Researcher: The target is a bacterial SgcJ/EcaC family oxidoreductase: MDLDSSIESIVSTIENGWNEKKGEKYAEAFTEDAEFISITGKYLSGKNEITEWHNDIFEGVYSNTMLKVTVERTRQITDEIASVDSHFEFLQKGGTYFAPGWVLSHAVLKNTNEGWKILQLNNTVPYEPSR

The starting binder is a 123-residue nanobody: QVQLVESGGGLVQAGGSLRLSCAASESISSLFWMGWFRQAPGPEREFVATIIIGNGYTYYRNSVKGRFTISRDNAKNTVYLQMNNMKPEDTAVYYCAALKVDYSSKSDLKLYWGQGTQVTVSS

In silico complex, binder last:
């Protein structure tokens, strides 16, 4: 599967997993040994930790949200490695941001037998200077 | 456990103003964000406004932009919602909410709610 088709599949998987509130479905977009750095700087290692972290936020802070992912940049680095930068928008009914309303997500993808998967994902809350 | 106590609710005439306060039981500098949600008759609690404590960035529901202002006073551990030019559709129970980074939880995130304060806008 080419990179663009794999990115579309990854986006669909993480949106569906989020919107169904199923950490296991969200984590299907990741490799088994994937690493994740949360907005609070916590390291998650492997699919199980990624799953459990997301299930916890789905039971609490993000339980009433929908995820919309918009890809901003794609860079194929090698035949096996790419990076993708995306906006992850957290929406409630009425089309209004939740706080933080969005994060900038940087993903490193690895080409596998099943297509490209997320090897590393880091989320950043954008800083905006006070006005 | 963060306790959030709202105050300042009440009855106001259309076009009037009201200021809500939310006092936190601990320093708000330890919180990621604080905000206001509201629930009118109907099934869902809707977002109104939030402030990211660390950088002061604010978000607003589109229908309140330009009329409502969220602000904070770190010294008083309090967040405010200044509601100007109020309309009957602003009638709701208003809830303060806070997100804390809590390393004892699996996600390191814990959401706290106040008990709510009634705001009623009469025509």
């Amino acid at each position: 599967m080419d990179l663009d088709s794999s990115i579309e599949s990854i986006v669909s998987t993480i949106e569906n997993g989020w919107n169904e509130k199923k950490g296991e479905k969200y984590a299907e977009a990741f490799t088994e040994d994937a690493e994740f750095i949360s907005i609070t700087g916590k390291y998650l290692s492997g699919k199980n930790e990624i799953t459990e972290w997301h299930n916890d936020i789905f039971e609490g802070v993000y339980s009433n949200t929908m995820l919309k992912v918009t890809v901003e940049r794609t860079r194929q680095i090698t035949d096996e490695i790419a990076s993708v930068d995306s906006h992850f928008e957290f929406l409630q009914k009425g089309g209004t941001y939740f706080a933080p309303g969005w994060v900038l997500s940087h993903a490193v993808l690895k080409n596998t037998n099943e297509g490209w998967k997320i090897l590393q994902l880091n989320n950043t809350v954008p800083y905006e200077p006070s006005r | 456990q963060v306790q959030l106590v709202e105050s300042g609710g009440g009855l106001v005439q259309a076009g009037g103003s009201l200021r809500l306060s939310c006092a936190a039981s601990e320093s708000i500098s330890s919180l990621f964000w604080m905000g206001w949600f509201r629930q009118a008759p109907g099934p869902e609690r809707e977002f109104v406004a939030t402030i990211i404590i660390g950088n002061g960035y604010t978000y607003y529901r589109n229908s309140v932009k330009g009329r409502f202002t969220i602000s904070r006073d770190n010294a008083k551990n309090t967040v405010y919602l200044q509601m100007n030019n109020m309309k009957p559709e602003d009638t709701a129970v208003y809830y303060c909410a806070a997100l804390k980074v809590d390393y004892s939880s699996k996600s390191d995130l814990k959401l706290y709610w106040g008990q709510g304060t009634q705001v009623t806008v009469s025509s």

Where do they meet?

Modeller: The binder's CDR2 and nearby framework cover the target loops around F98 to P100 and V125 to E128. CDR1 reaches target I39, F98 and A99, while CDR3 lies against target T40, K42, V61 and the helix carrying W53 and D56. Numbering is sequential along each chain and follows no antibody scheme. All the structures and binding outcomes are computed, not measured.

Researcher: Is the Y59V variant a stronger or weaker binder than the starting design?

Modeller: Stronger, by prediction. In CDR2, the tyrosine rests against target P100, whereas valine also meets Y97 and G101. Binder N55 gains a hydrogen bond to the backbone of target P126, binder Y57 gains one to target W102, and binder F47 reaches target F98. The smaller side chain may let this face settle closer. This variant becomes the working design.

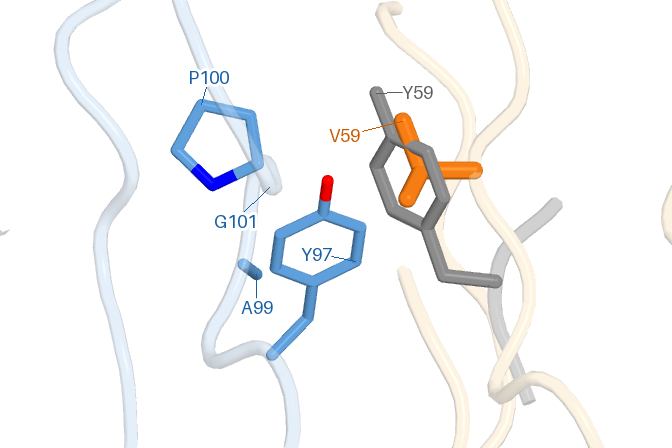
Binder Y59V with target Y97, A99, P100 and G101, showing the old side chain in gray, the new one in orange and target residues in blue. Dashes in these pictures mark polar contacts in a single prediction; the description keeps to bonds found in a majority of the models.

Researcher: Does N55S weaken the interaction?

Modeller: No, the modelled interaction is essentially unaffected. Serine keeps this CDR2 position against target Y127 but loses the hydrogen bond to P126, suggesting that the bond contributes little. The working design keeps N55.

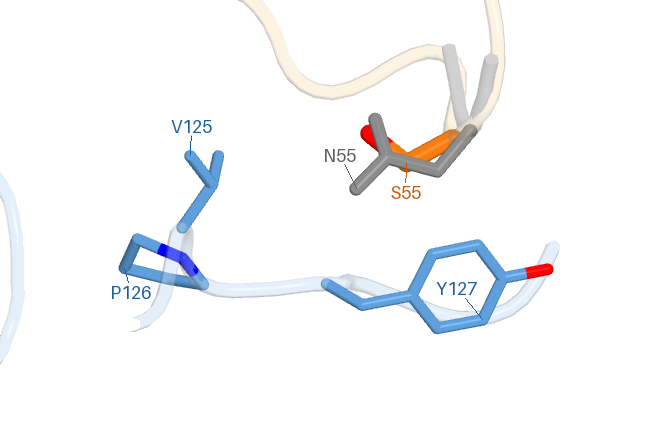
Binder N55S with target V125, P126 and Y127.

Researcher: Evaluate T50F: better binder, worse binder, or equivalent?

Modeller: A worse binder, as computed. This CDR2 threonine touches target A99, and phenylalanine adds P100. However, the hydrogen bonds from binder N55 and Y57 disappear, as does the contact between binder F47 and target F98. The bulky ring may displace its neighbours, and T50 stays.

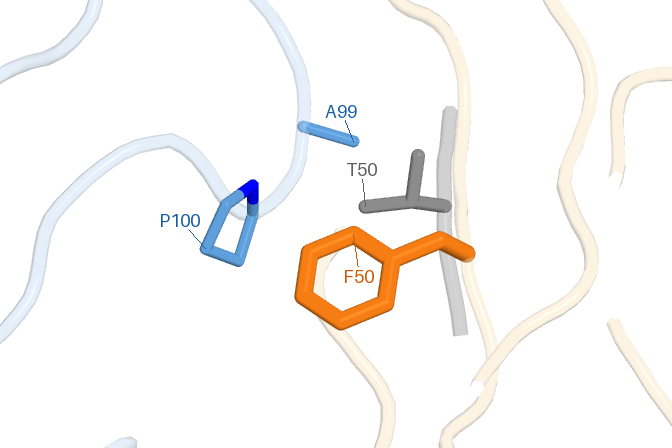
Binder T50F with target A99 and P100.

Researcher: Is Y103R stronger or weaker than the working design?

Modeller: It is predicted to be stronger. The CDR3 tyrosine has no lasting contact with the target, while arginine hydrogen-bonds to the backbone of target T40. Its long, flexible side chain probably delivers a donor where the ring cannot. Y103R joins Y59V in the working design.

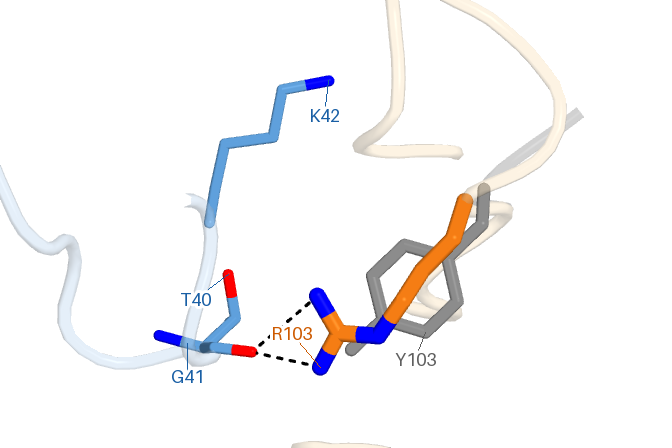
Binder Y103R with target T40, G41 and K42.

Researcher: Does G56D in the binder weaken the interaction?

Modeller: Yes, it weakens the predicted interaction. Neither residue at this CDR2 position touches the target consistently, so the contacts offer no explanation. Glycine may permit a loop shape that aspartate resists, and it is retained.

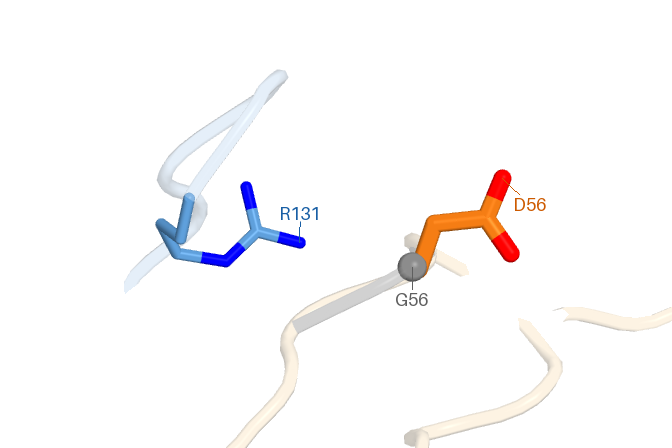
Binder G56D with target R131.

Researcher: How does I52T compare: better, worse, or equivalent?

Modeller: Far worse in the prediction. The CDR2 isoleucine sits against target V125, whereas threonine only grazes P100. A shorter, more polar side chain probably covers this nonpolar patch poorly. I52 stays.

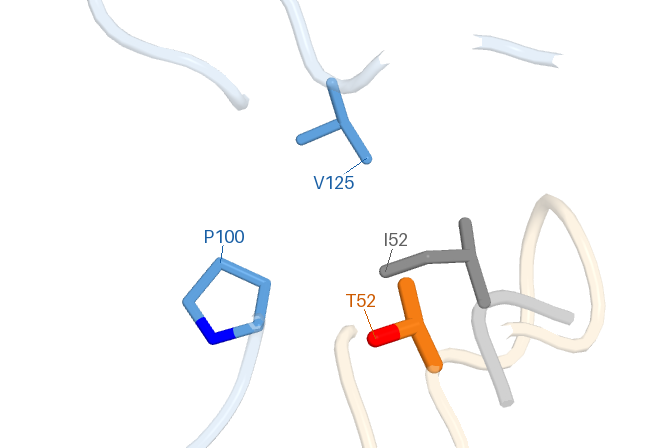
Binder I52T with target P100 and V125.

Researcher: Is the Y57L variant a stronger or weaker binder?

Modeller: Weaker, as modelled. This CDR2 tyrosine hydrogen-bonds to target W102 and lies against P126 and E128. Leucine makes only glancing contact with target V125, P126 and E128. Both the ring and the hydroxyl are gone, so this substitution cannot separate their contributions. The working design keeps Y57.

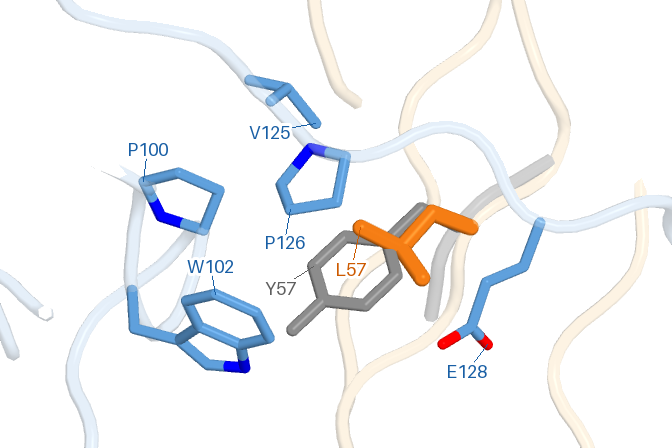
Binder Y57L with target P100, W102, V125, P126 and E128.

Researcher: Does F32L weaken the interaction?

Modeller: Yes, predicted binding falls sharply. In CDR1, phenylalanine covers target I39 and T40, but leucine scarcely reaches T40. Binder Y57 also loses its bond to target W102, and binder V59 leaves target Y97. The ring may help seat the wider interface, and F32 is kept.

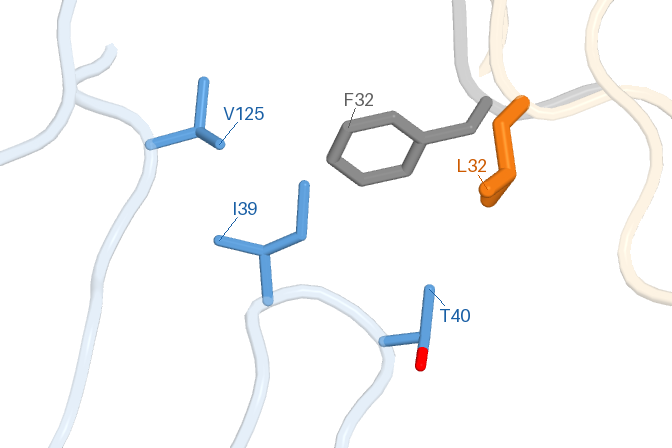
Binder F32L with target I39, T40 and V125.

Researcher: Evaluate L109F: better, worse, or equivalent?

Modeller: It is expected to be a much worse binder. The CDR3 leucine contacts target W53, I57 and V61, and phenylalanine keeps only I57 and V61. The larger, rigid ring may fit badly beside the helix. This substitution is dropped.

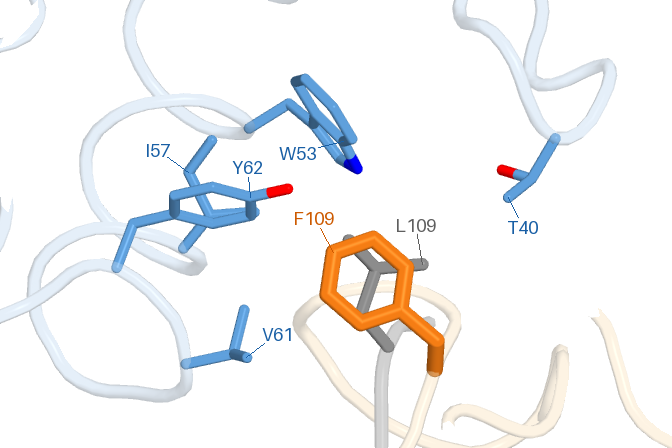
Binder L109F with target T40, W53, I57, V61 and Y62.

Researcher: Is N55D stronger or weaker than the working design?

Modeller: Much weaker, by prediction. Aspartate still touches target Y127 but loses the bond to the P126 backbone. Binder F32 also comes away from target T40, and binder Y57 from target P126. Since serine gives up the same bond without a penalty, the likelier cause is the negative charge, perhaps repelled by target E128. N55 stays.

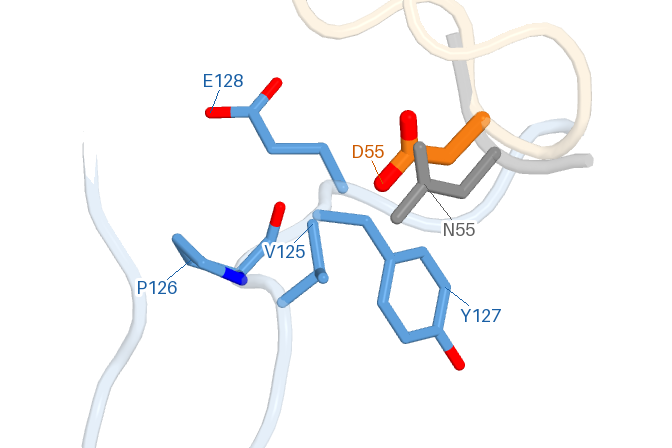
Binder N55D with target V125, P126, Y127 and E128.

Researcher: Does L109E weaken the interaction?

Modeller: No, the modelled interaction tightens. Glutamate gives up leucine's contacts with target W53, I57 and V61, and instead rests against T40 and hydrogen-bonds to it. Binder W33, T50 and I52 all gain contact with target P100. A polar anchor seems to improve the overall seating enough to repay the lost nonpolar contacts. L109E enters the working design.

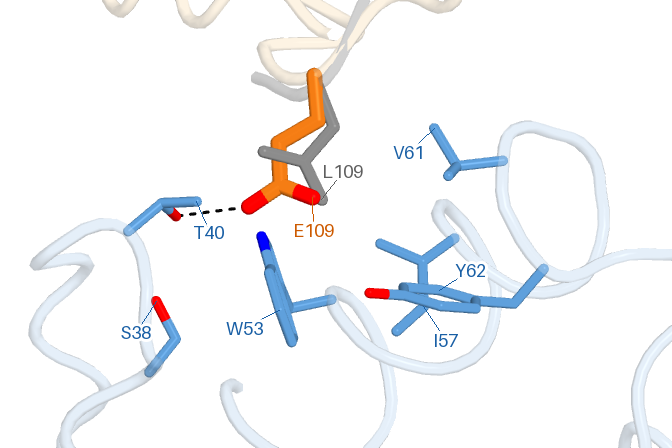
Binder L109E with target S38, T40, W53, I57, V61 and Y62.

Researcher: Is V101T better, worse, or equivalent?

Modeller: Far worse, as computed. Both side chains touch target T40 from CDR3, but binder R103 loses its bond to that residue's backbone, and binder W33 and T50 lose target P100. New backbone hydrogen bonds link binder D102 and S105 to target K42 without making up the difference. Although threonine is shaped like valine, its hydroxyl may favor another loop arrangement. V101 is retained.

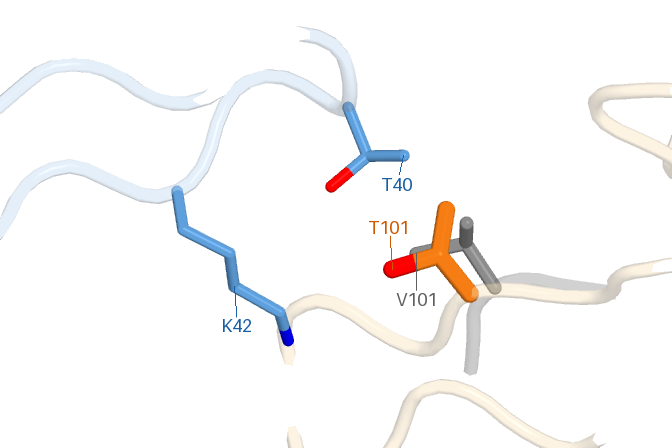
Binder V101T with target T40 and K42.

Researcher: Is the Y57F variant stronger or weaker?

Modeller: Neither, it is predicted to be about on par with the working design. Phenylalanine loses the hydrogen bond to target W102 but still lies against W102, P126 and E128, exchanging Y127 for V125. Taken with Y57L, this suggests that the ring matters more than the hydroxyl. The working design keeps tyrosine.

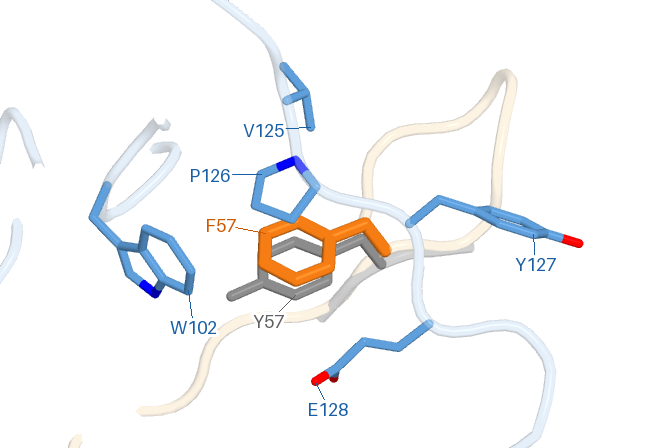
Binder Y57F with target W102, V125, P126, Y127 and E128.

Researcher: Does E109N weaken the interaction?

Modeller: Yes, and the predicted loss is large. Asparagine lacks glutamate's bond to target T40 and only brushes D56, I57 and V61. Binder F32 loses target V125, and binder W33 and T50 lose target P100. This shorter, neutral side chain apparently supplies neither glutamate's anchor nor leucine's nonpolar fit. E109 stays.

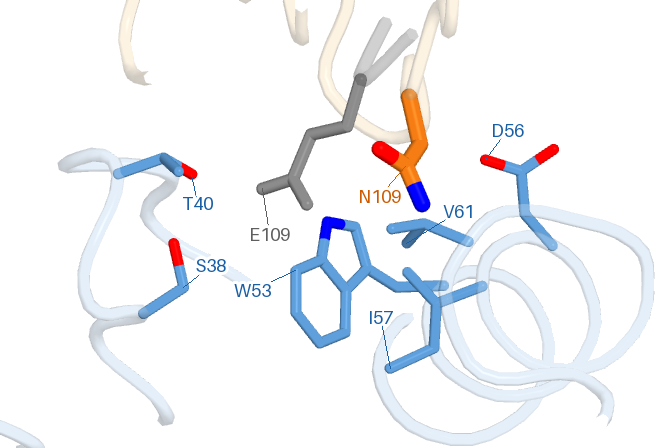
Binder E109N with target S38, T40, W53, D56, I57 and V61.

Researcher: Evaluate L99I: better, worse, or equivalent?

Modeller: A worse binder in the prediction. Either residue at this CDR3 position touches target V61, though binder I52 loses target P100 in the variant. The contacts explain little here, but branching nearer the backbone may shift the loop. L99 is kept.

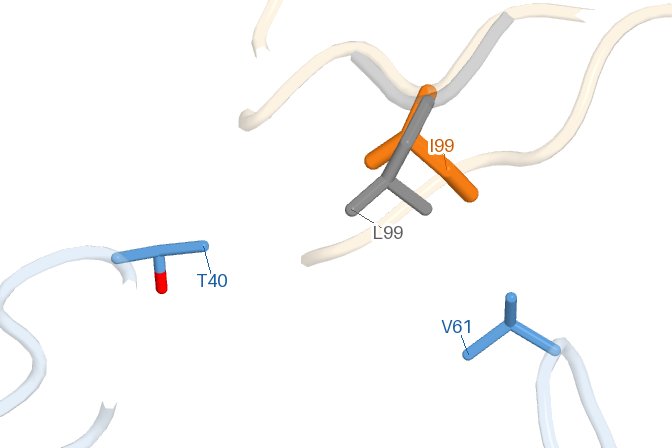
Binder L99I with target T40 and V61.

Researcher: Which design is best overall?

Modeller: The one carrying Y59V, Y103R and L109E. It is predicted to bind far better than the start, with a confidently modelled interface. Its sequence is: QVQLVESGGGLVQAGGSLRLSCAASESISSLFWMGWFRQAPGPEREFVATIIIGNGYTVYRNSVKGRFTISRDNAKNTVYLQMNNMKPEDTAVYYCAALKVDRSSKSDEKLYWGQGTQVTVSS

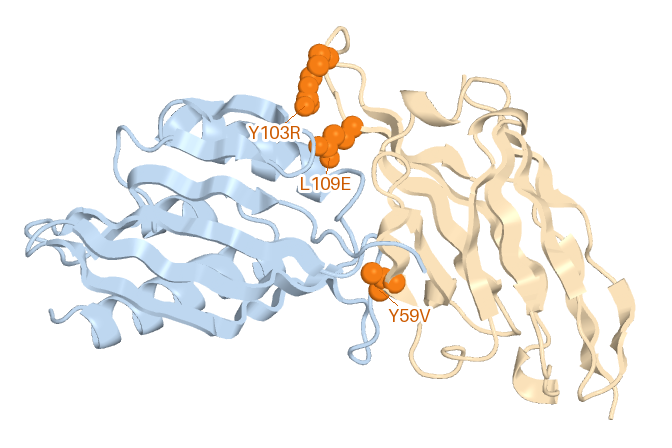
The whole final complex, with the target in pale blue, the binder in pale orange and the side chains that differ from the start as orange spheres.

Researcher: What does this target want from a binder?

Modeller: The predictions favor surrounding target T40 with both nonpolar and polar partners: an aromatic ring at binder position 32, valine at 101, and long hydrogen-bonding side chains in R103 and E109. Nearby, binder L99 and L111 meet target V61, binder D108 forms a salt bridge with target K42, and binder S107 hydrogen-bonds to target D56, though of those four only L99 is probed by a substitution.

Along target Y97 to P100, they favor compact side chains at binder positions 50 and 59, beside the binder's unchanged aromatics W33, F37 and F47. Facing target V125 to E128, they favor isoleucine at binder position 52, a neutral residue such as asparagine or serine at 55, and tyrosine or phenylalanine at 57.

They argue against aspartate at binder position 55 or 56, phenylalanine at 50 or 109, asparagine at 109, and leucine in place of the rings at 32 and 57. Even modest changes, such as threonine at 52 or 101 and isoleucine at 99, are expected to weaken binding.